# Substitutions in an antibody Fv against a plasmid stabilization system protein

The target is a plasmid stabilization system protein from Hyphomicrobiales.

Target sequence, possibly a single domain (residues unprefixed): MKLVFDDQALADIENIFRWISQDNAAAAKAVVDRLLGSIELLISFPLIGRVGRESGTFEWVVPRLPYIVVYEIHQHADQVLITAVFHGAQDRSRDTEDSE

Starting Fv (heavy chain H:, light chain L:, each numbered sequentially): VH: QVQLVQSGAEVKKPGSSVKVSCKASGGTLRELNINWVRQAPGQGLEWMGGINLDYGIANYAQKFQGRVTITADKSTSTAYMELSSLRSEDTAVYYCARQKYDEETGGVLMDVWGQGTTVTVSS VL: QSVLTQPPSASGTPGQRVTISCSGSSSLMNNGLLNWYQQLPGTAPKLLIYDDDYRPSGVPDRFSGSKSGTSASLAISGLQSEDEADYYCAAITGSSDFVVFGGGIKLTVL

Predicted structure:
């Protein structure tokens, strides 16, 4: 399986970097490097996460970081598509539930 | 409670294949990631690969790529591991294990194990 | 190739605290999720610790895990004769095969 990031996921990661960099650029790089290194687990076994709230997605809590990775498994294309990365303290589930 | 029951012991000749079954009872098919781990006599544990029973997506250890095929029959909640081109060093106990995802921590764990299947490869 | 290293054996006496170690590269230990397994003779492995230091339901609290730097440890307090077994560390990782096992350590209870 290969790892592919869509535009939203790239923007999310860039926003994480920018937000931390306001106070500490070295820490921002370290967090993003660790985040990307942890996401590589999905290449080896893409079904480690749970079924996501959005149809056709999966969610994985990044161990020891406050981030949740949203992804899709495209078996025909032999790829894992990262669609979003957000802070676990963000109210993402409430944002999707508010459409109720 | 998830339980895993494996097929019985096998004796095989070098160059042949073996297919071991692992039947799961309990649990939701989507949450049944079955891993295969082997242990040669007097040796440690070695991961071979795994599969999700619902999606049928398999993954393989590099050492076994090309010799191992892992499949699932979701109508019977059964995973299969087939190892081809058997050699004497493939003599081992073969375990299946359920992989669980801990939603709170992001942790990944193999919490339920089958009883093991002894495969003996001898001429 | 990722490797987890364990000493081949350890010993302790009933009632004591024993610590069983596991080491690997900084990449493996920093990015991997550390699990610990107990294997009694002739049986399947049993999960004791996952994600470095979490204990599954049903495992006594005298078993504890920790990870620091390139080393991880399983501590067993109040050692009992039934704790005599092989102990394996394992890493869940994306930088190599999905699961990497240590070589195992034989704990003898004297």
């Amino acid at each position: 399986m290969k790892l592919v990031f869509d535009d939203q996921a790239l923007a999310d990661i860039e926003n994480i970097f920018r937000w931390i960099s306001q106070d500490n650029a070295a820490a921002a790089k370290a967090v993003v490097d660790r985040l990307l290194g942890s996401i590589e687990l999905l290449i080896s076994f893409p079904l480690i996460g749970r079924v996501g709230r959005e149809s056709g997605t999966f969610e994985w809590v990044v161990p020891r970081l406050p981030y949740i990775v949203v992804y899709e498994i495209h078996q025909h294309a032999d790829q894992v598509l990262i669609t979003a990365v957000f802070h676990g303290a963000q109210d993402r589930s409430r944002d999707t539930e508010d459409s109720e | 409670q998830v339980q895993l029951v494996q097929s019985g012991a096998e004796v095989k000749k070098p160059g042949s294949s073996v297919k071991v079954s692992c039947k799961a009872s309990g649990g939701t098919l989507r949450e049944l990631n079955i891993n295969w781990v082997r242990q040669a006599p007097g040796q440690g544990l070695e991961w071979m690969g795994g599969i999700n029973l619902d999606y049928g997506i398999a993954n393989y250890a590099q050492k076994f790529q090309g010799r191992v095929t892992i499949t699932a029959d979701k109508s019977t909640s059964t995973a299969y591991m087939e190892l081809s081109s058997l050699r004497s060093e493939d003599t081992a106990v073969y375990y299946c294990a359920r992989q669980k995802y801990d939603e709170e921590t992001g942790g990944v764990l193999m919490d339920v194990w089958g009883q093991g299947t002894t495969v003996t490869v001898s001429s | 190739q990722s490797v987890l290293t364990q000493p081949p054996s350890a010993s302790g006496t009933p009632g004591q605290r024993v610590t069983i170690s596991c080491s690997g590269s900084s990449s493996l230990m920093n990015n991997g999720l550390l699990n610990w397994y107990q294997q009694l003779p002739g049986t399947a492995p049993k999960l004791l610790i996952y994600d470095d230091d979490y204990r599954p339901s049903g495992v006594p609290d005298r078993f504890s895990g920790s990870k620091s730097g390139t080393s991880a440890s399983l501590a067993i307090s109040g050692l009992q004769s039934e704790d005599e077994a092989d102990y394996y560390c394992a890493a869940i990782t994306g930088s190599s095969d999905f699961v990497v096992f240590g070589g195992g350590i034989k704990l003898t209870v004297l």

All structures, and all judgments of whether binding rises, falls or holds, are computed rather than measured.

## 1. H:E103Y

For this binder, H:E103Y is predicted to hinder binding. In CDR-H3, H:E103 lies against target R50 and forms a salt bridge with it. Tyrosine cannot supply that negative charge, which may explain the loss, although the mutant cannot be placed reliably on the target. The starting design remains the incumbent.

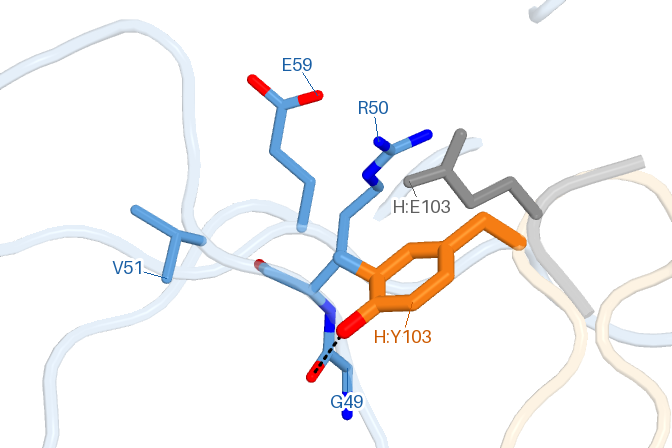
H:E103Y near G49, R50, V51 and E59, with the old side chain gray, the new one orange and target residues blue. The close-ups each come from a single predicted structure, whose polar contacts are dashed; the text goes by what most predictions agree on, which may be fewer bonds.

## 2. L:G94F

As a result of L:G94F, predicted affinity decreases. This CDR-L3 glycine grazes E40, L41 and S44 on a target helix. The mutant's binding geometry is uncertain, but a phenyl ring plausibly needs more room than this close approach allows. Glycine stays.

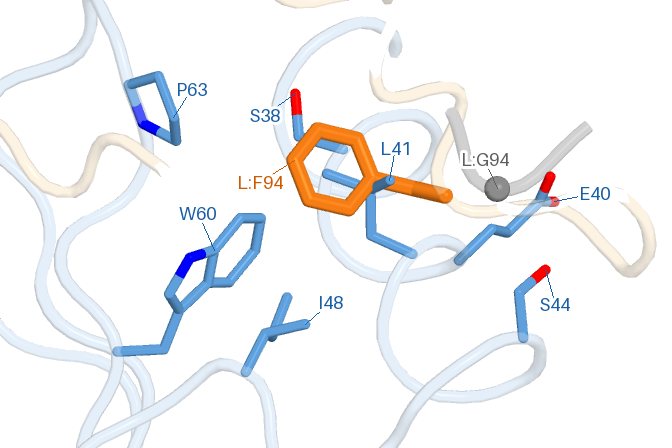
L:G94F laid onto the earlier design's pose, near target E40, L41, S44 and I48.

## 3. H:I57V

In the models, the H:I57V mutant looks like neither a better nor a worse binder than the incumbent. H:I57, in CDR-H2, only brushes Q75, and the shorter valine has no consistent partner. That marginal contact seems to contribute little, and isoleucine is retained.

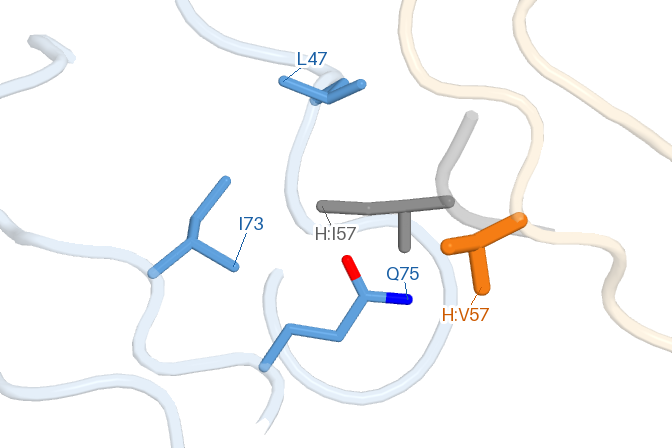
H:I57V with target L47, I73 and Q75.

## 4. H:G106W

H:G106W is expected to hinder binding and is set aside. H:G106, in CDR-H3, makes glancing contact with W60, V61 and P63, while the mutant yields no dependable arrangement. The loop may need either the small size of glycine or its backbone flexibility.

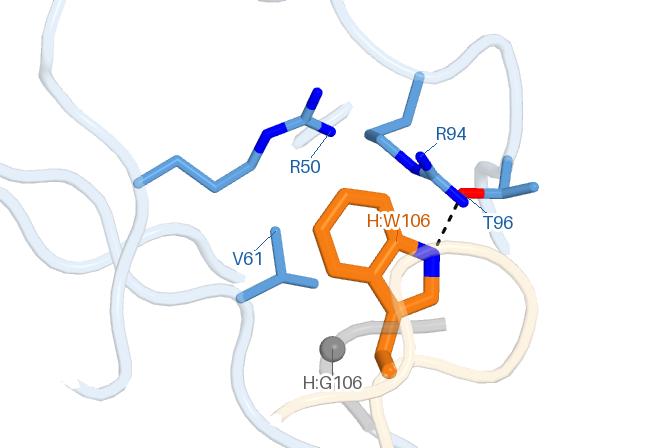
H:G106W with target R50, V61, R94 and T96.

## 5. H:Y55I

With H:Y55I, computed affinity holds. The CDR-H2 tyrosine rests on L47. Isoleucine keeps that contact, reaches P46 and makes a backbone hydrogen bond to Q75. The additions bring no evident benefit, suggesting that either side chain covers L47 adequately. The incumbent is unchanged.

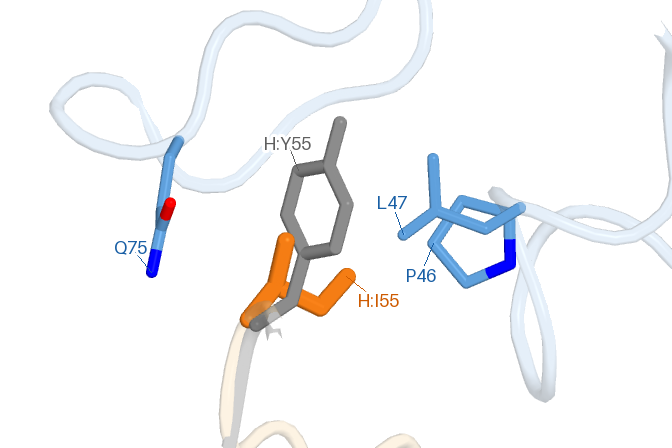
H:Y55I near target P46, L47 and Q75, with the old binder laid onto the new pose.

## 6. H:Y101Q

The H:Y101Q mutant is predicted to be a far better binder than the incumbent. The CDR-H3 tyrosine spreads across I48, G49, R50 and W60 and hydrogen-bonds to the V61 backbone. Glutamine preserves that bond while settling against W60 and V61. Elsewhere, H:N59 shifts its packing from S44 to F45, and L:L33 gains contact with L41.

Because both residues bond to V61, the advantage probably lies in fit: a slim, flexible amide may reach the backbone while letting neighboring loops seat better. This mutant becomes the incumbent.

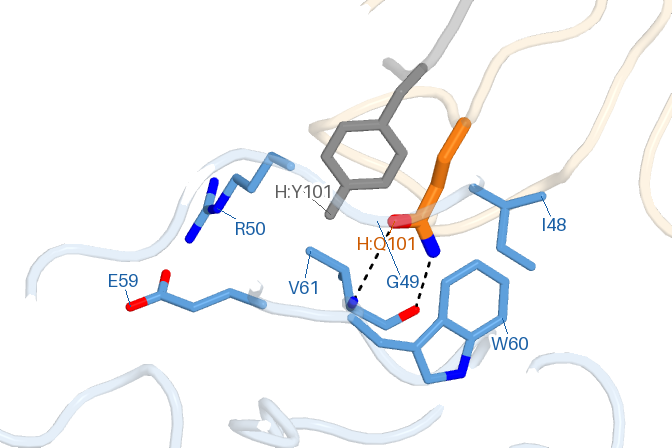
H:Y101Q with target I48, G49, R50, E59, W60 and V61.

## 7. H:K100R

For this binder, H:K100R is modeled as binding-neutral. Neither lysine nor arginine at this CDR-H3 position engages the target consistently, and the positive charge is conserved. The substitution is not kept.

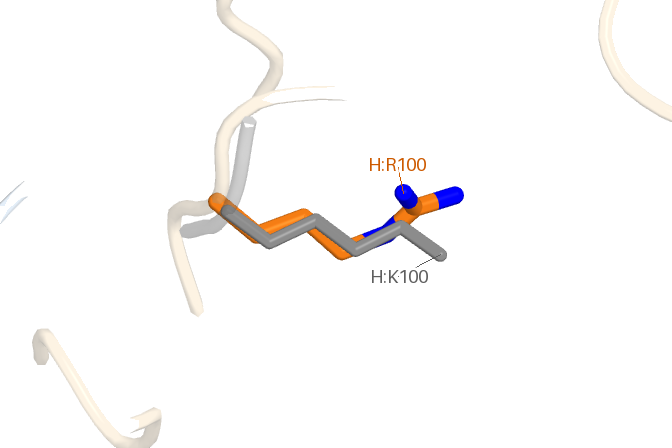
H:K100R, with no target residue close enough to be drawn.

## 8. H:Q101W

As a result of H:Q101W, predicted affinity decreases sharply. Tryptophan gives up the W60 and V61 contacts, lying instead against I48 and G49 and bonding to the I48 backbone. Among other changes, L:D52 gains a salt bridge with R64, while H:V108 leaves W60 and L:L33 leaves L41. The bulky indole appears unable to occupy the glutamine site, so H:Q101 stays.

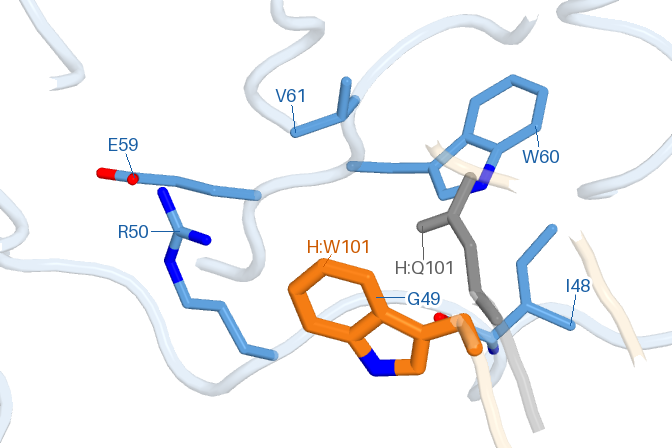
H:Q101W with target I48, G49, W60 and V61.

## 9. L:G94E

In the models, the L:G94E mutant looks like a worse binder than the incumbent, whose L:G94 backbone now hydrogen-bonds to S44. Glutamate loses this bond and merely grazes L41. The Fv shifts, gaining contacts with I73, Q75 and R64 but drawing H:N33 and H:Q99 away from F45. As with phenylalanine, lack of room is a likely cause, and glycine is retained.

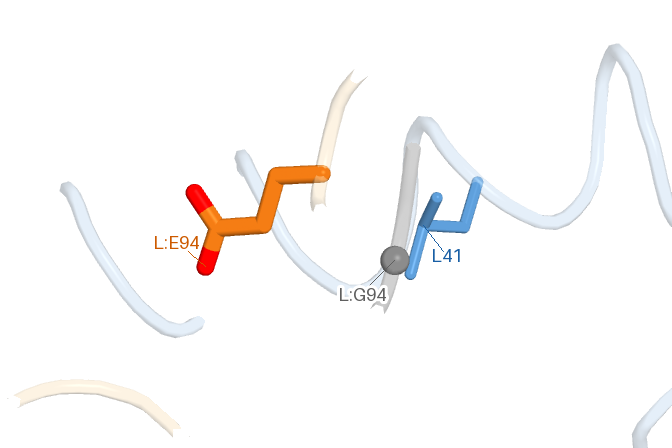
L:G94E near target L41, with the old binder laid onto the new pose.

## 10. H:N33M

H:N33M is predicted to hinder binding and is dropped. In CDR-H1, H:N33 sits against F45 and hydrogen-bonds to the L47 backbone, whereas methionine only skims L47. H:Q99 also loses F45, and L:S95 and L:F98 lose contacts with S44. A short polar amide seems to suit this stretch of target backbone better than a longer nonpolar chain.

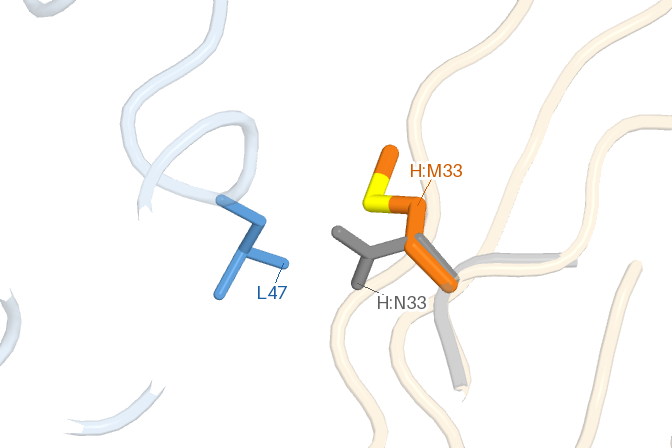
H:N33M near target L47, with the old binder laid onto the new pose.

## 11. H:Q101M

With H:Q101M, computed affinity decreases. Methionine touches G49 and W60 but loses both the packing and the hydrogen bond at V61, and L:L33 parts from L41. Since methionine resembles glutamine in size and flexibility, the missing amide is the likely cause. The incumbent stands.

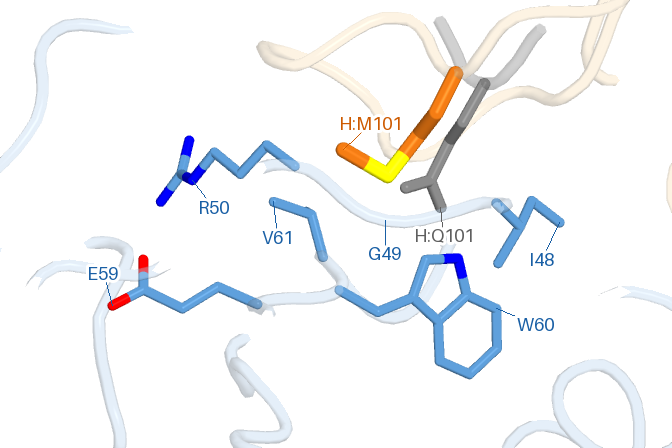
H:Q101M with target I48, G49, W60 and V61.

## 12. H:Q101I

The H:Q101I mutant is predicted to be a far worse binder than the incumbent and is discarded. Isoleucine meets F45 and I48 in place of W60 and V61. The Fv moves on the target, and H:N33 loses its bond to L47. A branched, nonpolar side chain cannot bond to V61 and may unsettle the surrounding loops.

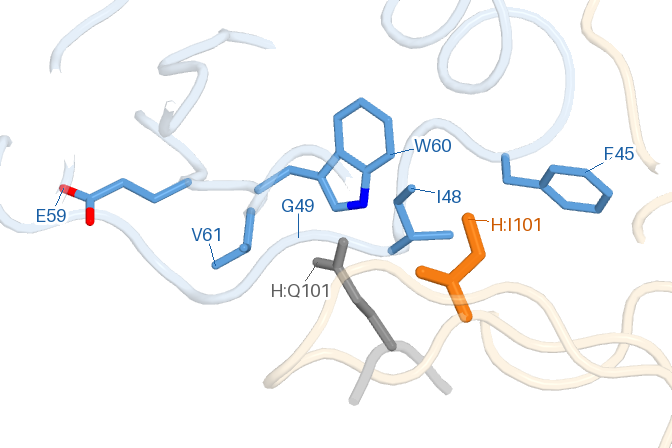
H:Q101I with target F45, I48, W60 and V61.

## 13. H:Q101E

For this binder, H:Q101E is expected to hinder binding. Glutamate contacts I48 instead of W60 and V61, and the bond from H:N33 to L47 again disappears. Although shaped almost like glutamine, glutamate is charged and has no side-chain hydrogen bond donor, either of which could disfavor it beside the V61 backbone. H:Q101 is kept.

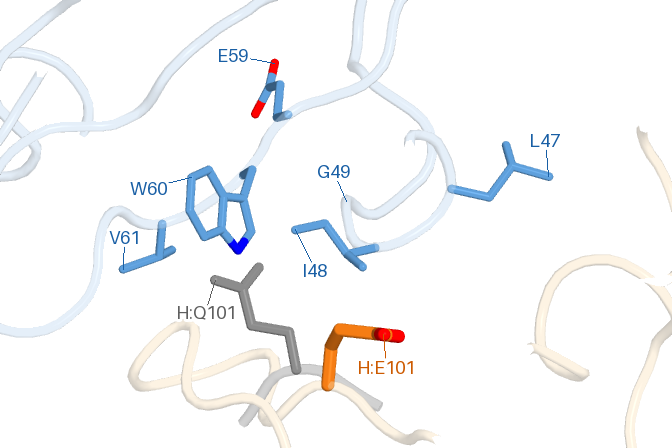
H:Q101E with target L47, I48, E59, W60 and V61.

## 14. H:G106L

As a result of H:G106L, predicted affinity falls steeply. Glycine still lies at the edge of W60, V61 and P63, and the leucine mutant gives no trustworthy geometry for comparison. Together with the tryptophan result, this suggests that the loop tolerates bulk poorly here. Glycine stays.

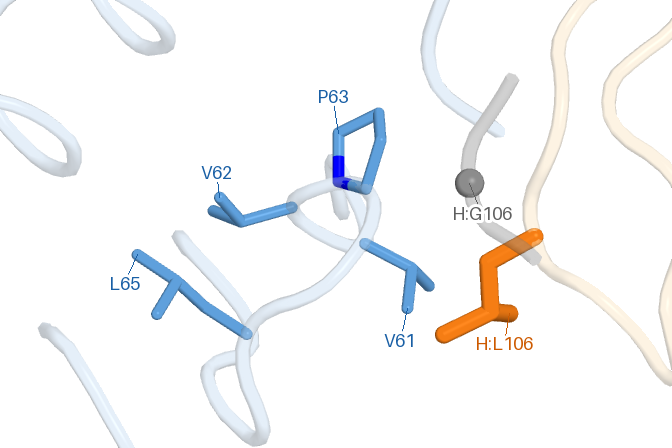
H:G106L with target V61, V62, P63 and L65.

## 15. L:N30Y

In the models, the L:N30Y mutant binds about as well as the incumbent. L:N30, in CDR-L1, has only a faint contact with target R34, and tyrosine finds no lasting partner. The position appears peripheral, and asparagine is retained.

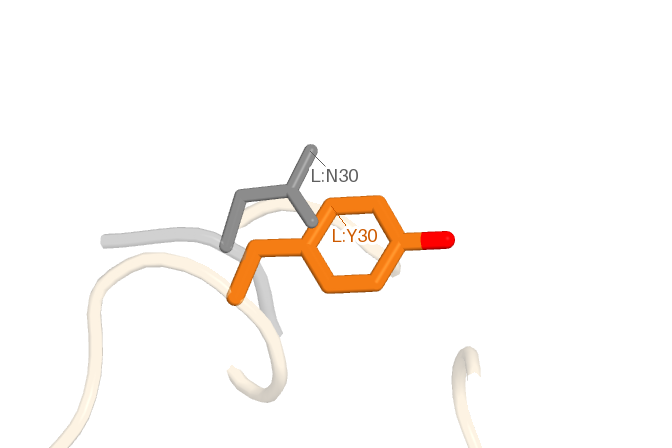
L:N30Y, with no target residue near enough to be drawn.

## 16. H:N33A

H:N33A is predicted to hinder binding and is not adopted. Alanine loses the F45 contact and the bond to the L47 backbone, with nothing in their place. That both alanine and the larger methionine fall short points to a need for the asparagine amide, beyond any effect of size.

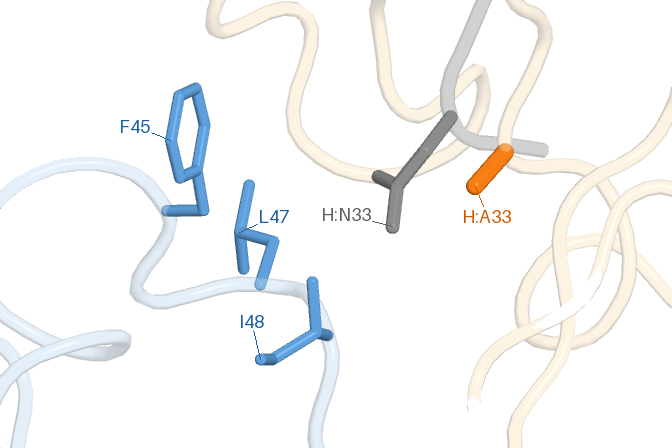
H:N33A with target F45, L47 and I48.

## 17. H:Q99L

As a result of H:Q99L, computed affinity increases. At the base of CDR-H3, glutamine touches F45, whereas leucine contacts both F45 and I48. A hydrocarbon side chain probably suits this nonpolar patch better than an amide does. The gain comes despite lost contacts between L:Y54 and R64, L:G94 and S44, and L:F98 and I48. H:Q99L joins H:Y101Q in the incumbent.

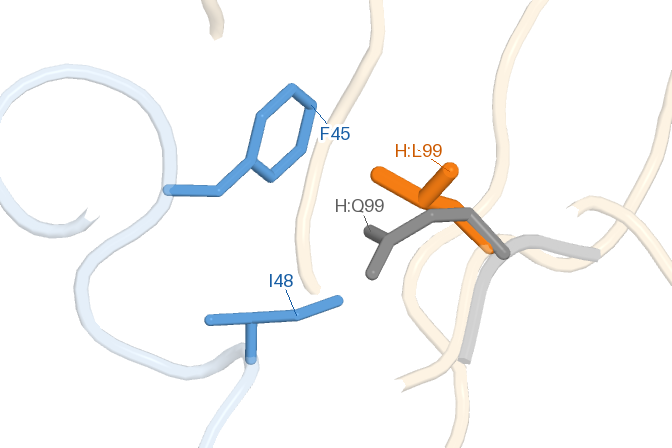
H:Q99L with target F45 and I48.

## 18. H:E31N

The H:E31N mutant is predicted to be a better binder than the incumbent. The CDR-H1 glutamate has no stable partner, but asparagine hydrogen-bonds to the G49 backbone, plausibly because its amide can act as a donor. The L:Y54 contact with R64 and the L:G94 bond to S44 return, and H:I57 gains L47, while H:Y55 loses Q75. The substitution is carried forward.

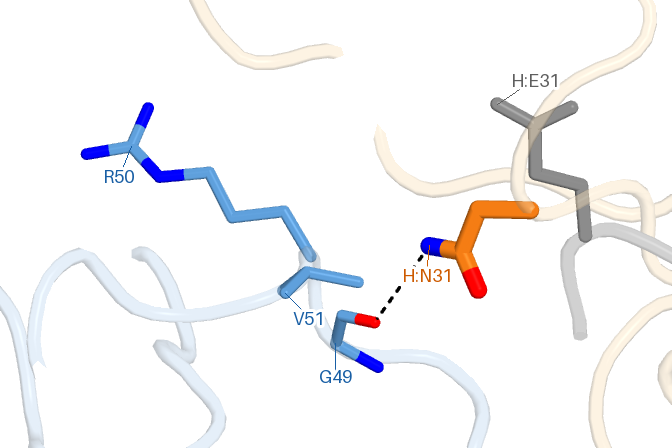
H:E31N with target G49, R50 and V51.

## Final design

The best design overall carries H:E31N, H:Q99L and H:Y101Q. It is predicted to bind far better than the starting Fv, and its interface is modeled with confidence.

Final Fv: VH: QVQLVQSGAEVKKPGSSVKVSCKASGGTLRNLNINWVRQAPGQGLEWMGGINLDYGIANYAQKFQGRVTITADKSTSTAYMELSSLRSEDTAVYYCARLKQDEETGGVLMDVWGQGTTVTVSS VL: QSVLTQPPSASGTPGQRVTISCSGSSSLMNNGLLNWYQQLPGTAPKLLIYDDDYRPSGVPDRFSGSKSGTSASLAISGLQSEDEADYYCAAITGSSDFVVFGGGIKLTVL

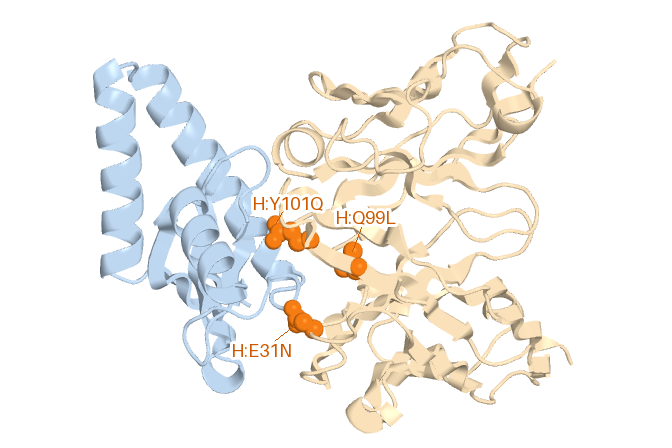
The whole final complex, with the target pale blue, the binder pale orange and side chains that differ from the start as orange spheres.

## What this target wants from a binder

The predictions favor neutral amides facing the target's backbone: H:Q101 at V61, H:N33 at L47 and H:N31 at G49. Glutamine at H:101 surpasses the aromatic, aliphatic and acidic alternatives tried, apparently by combining a hydrogen bond with a slender shape.

They also favor nonpolar cover for F45, L47 and I48. Leucine is preferred to glutamine at H:99, and H:Y55, H:I57, H:V108 and L:F98 share this patch. Acidic side chains meet the target's arginines, with H:E103 at R50 and L:D51 and L:D53 at R64, although only H:E103 is tested by substitution.

The predictions argue against adding bulk at H:G106 or L:G94, removing the amide at H:N33 or H:Q101, and trading the charge of H:E103 for an aromatic ring. The substitutions tried at H:55, H:57, H:100 and L:30 leave computed binding about the same, so these positions appear more permissive.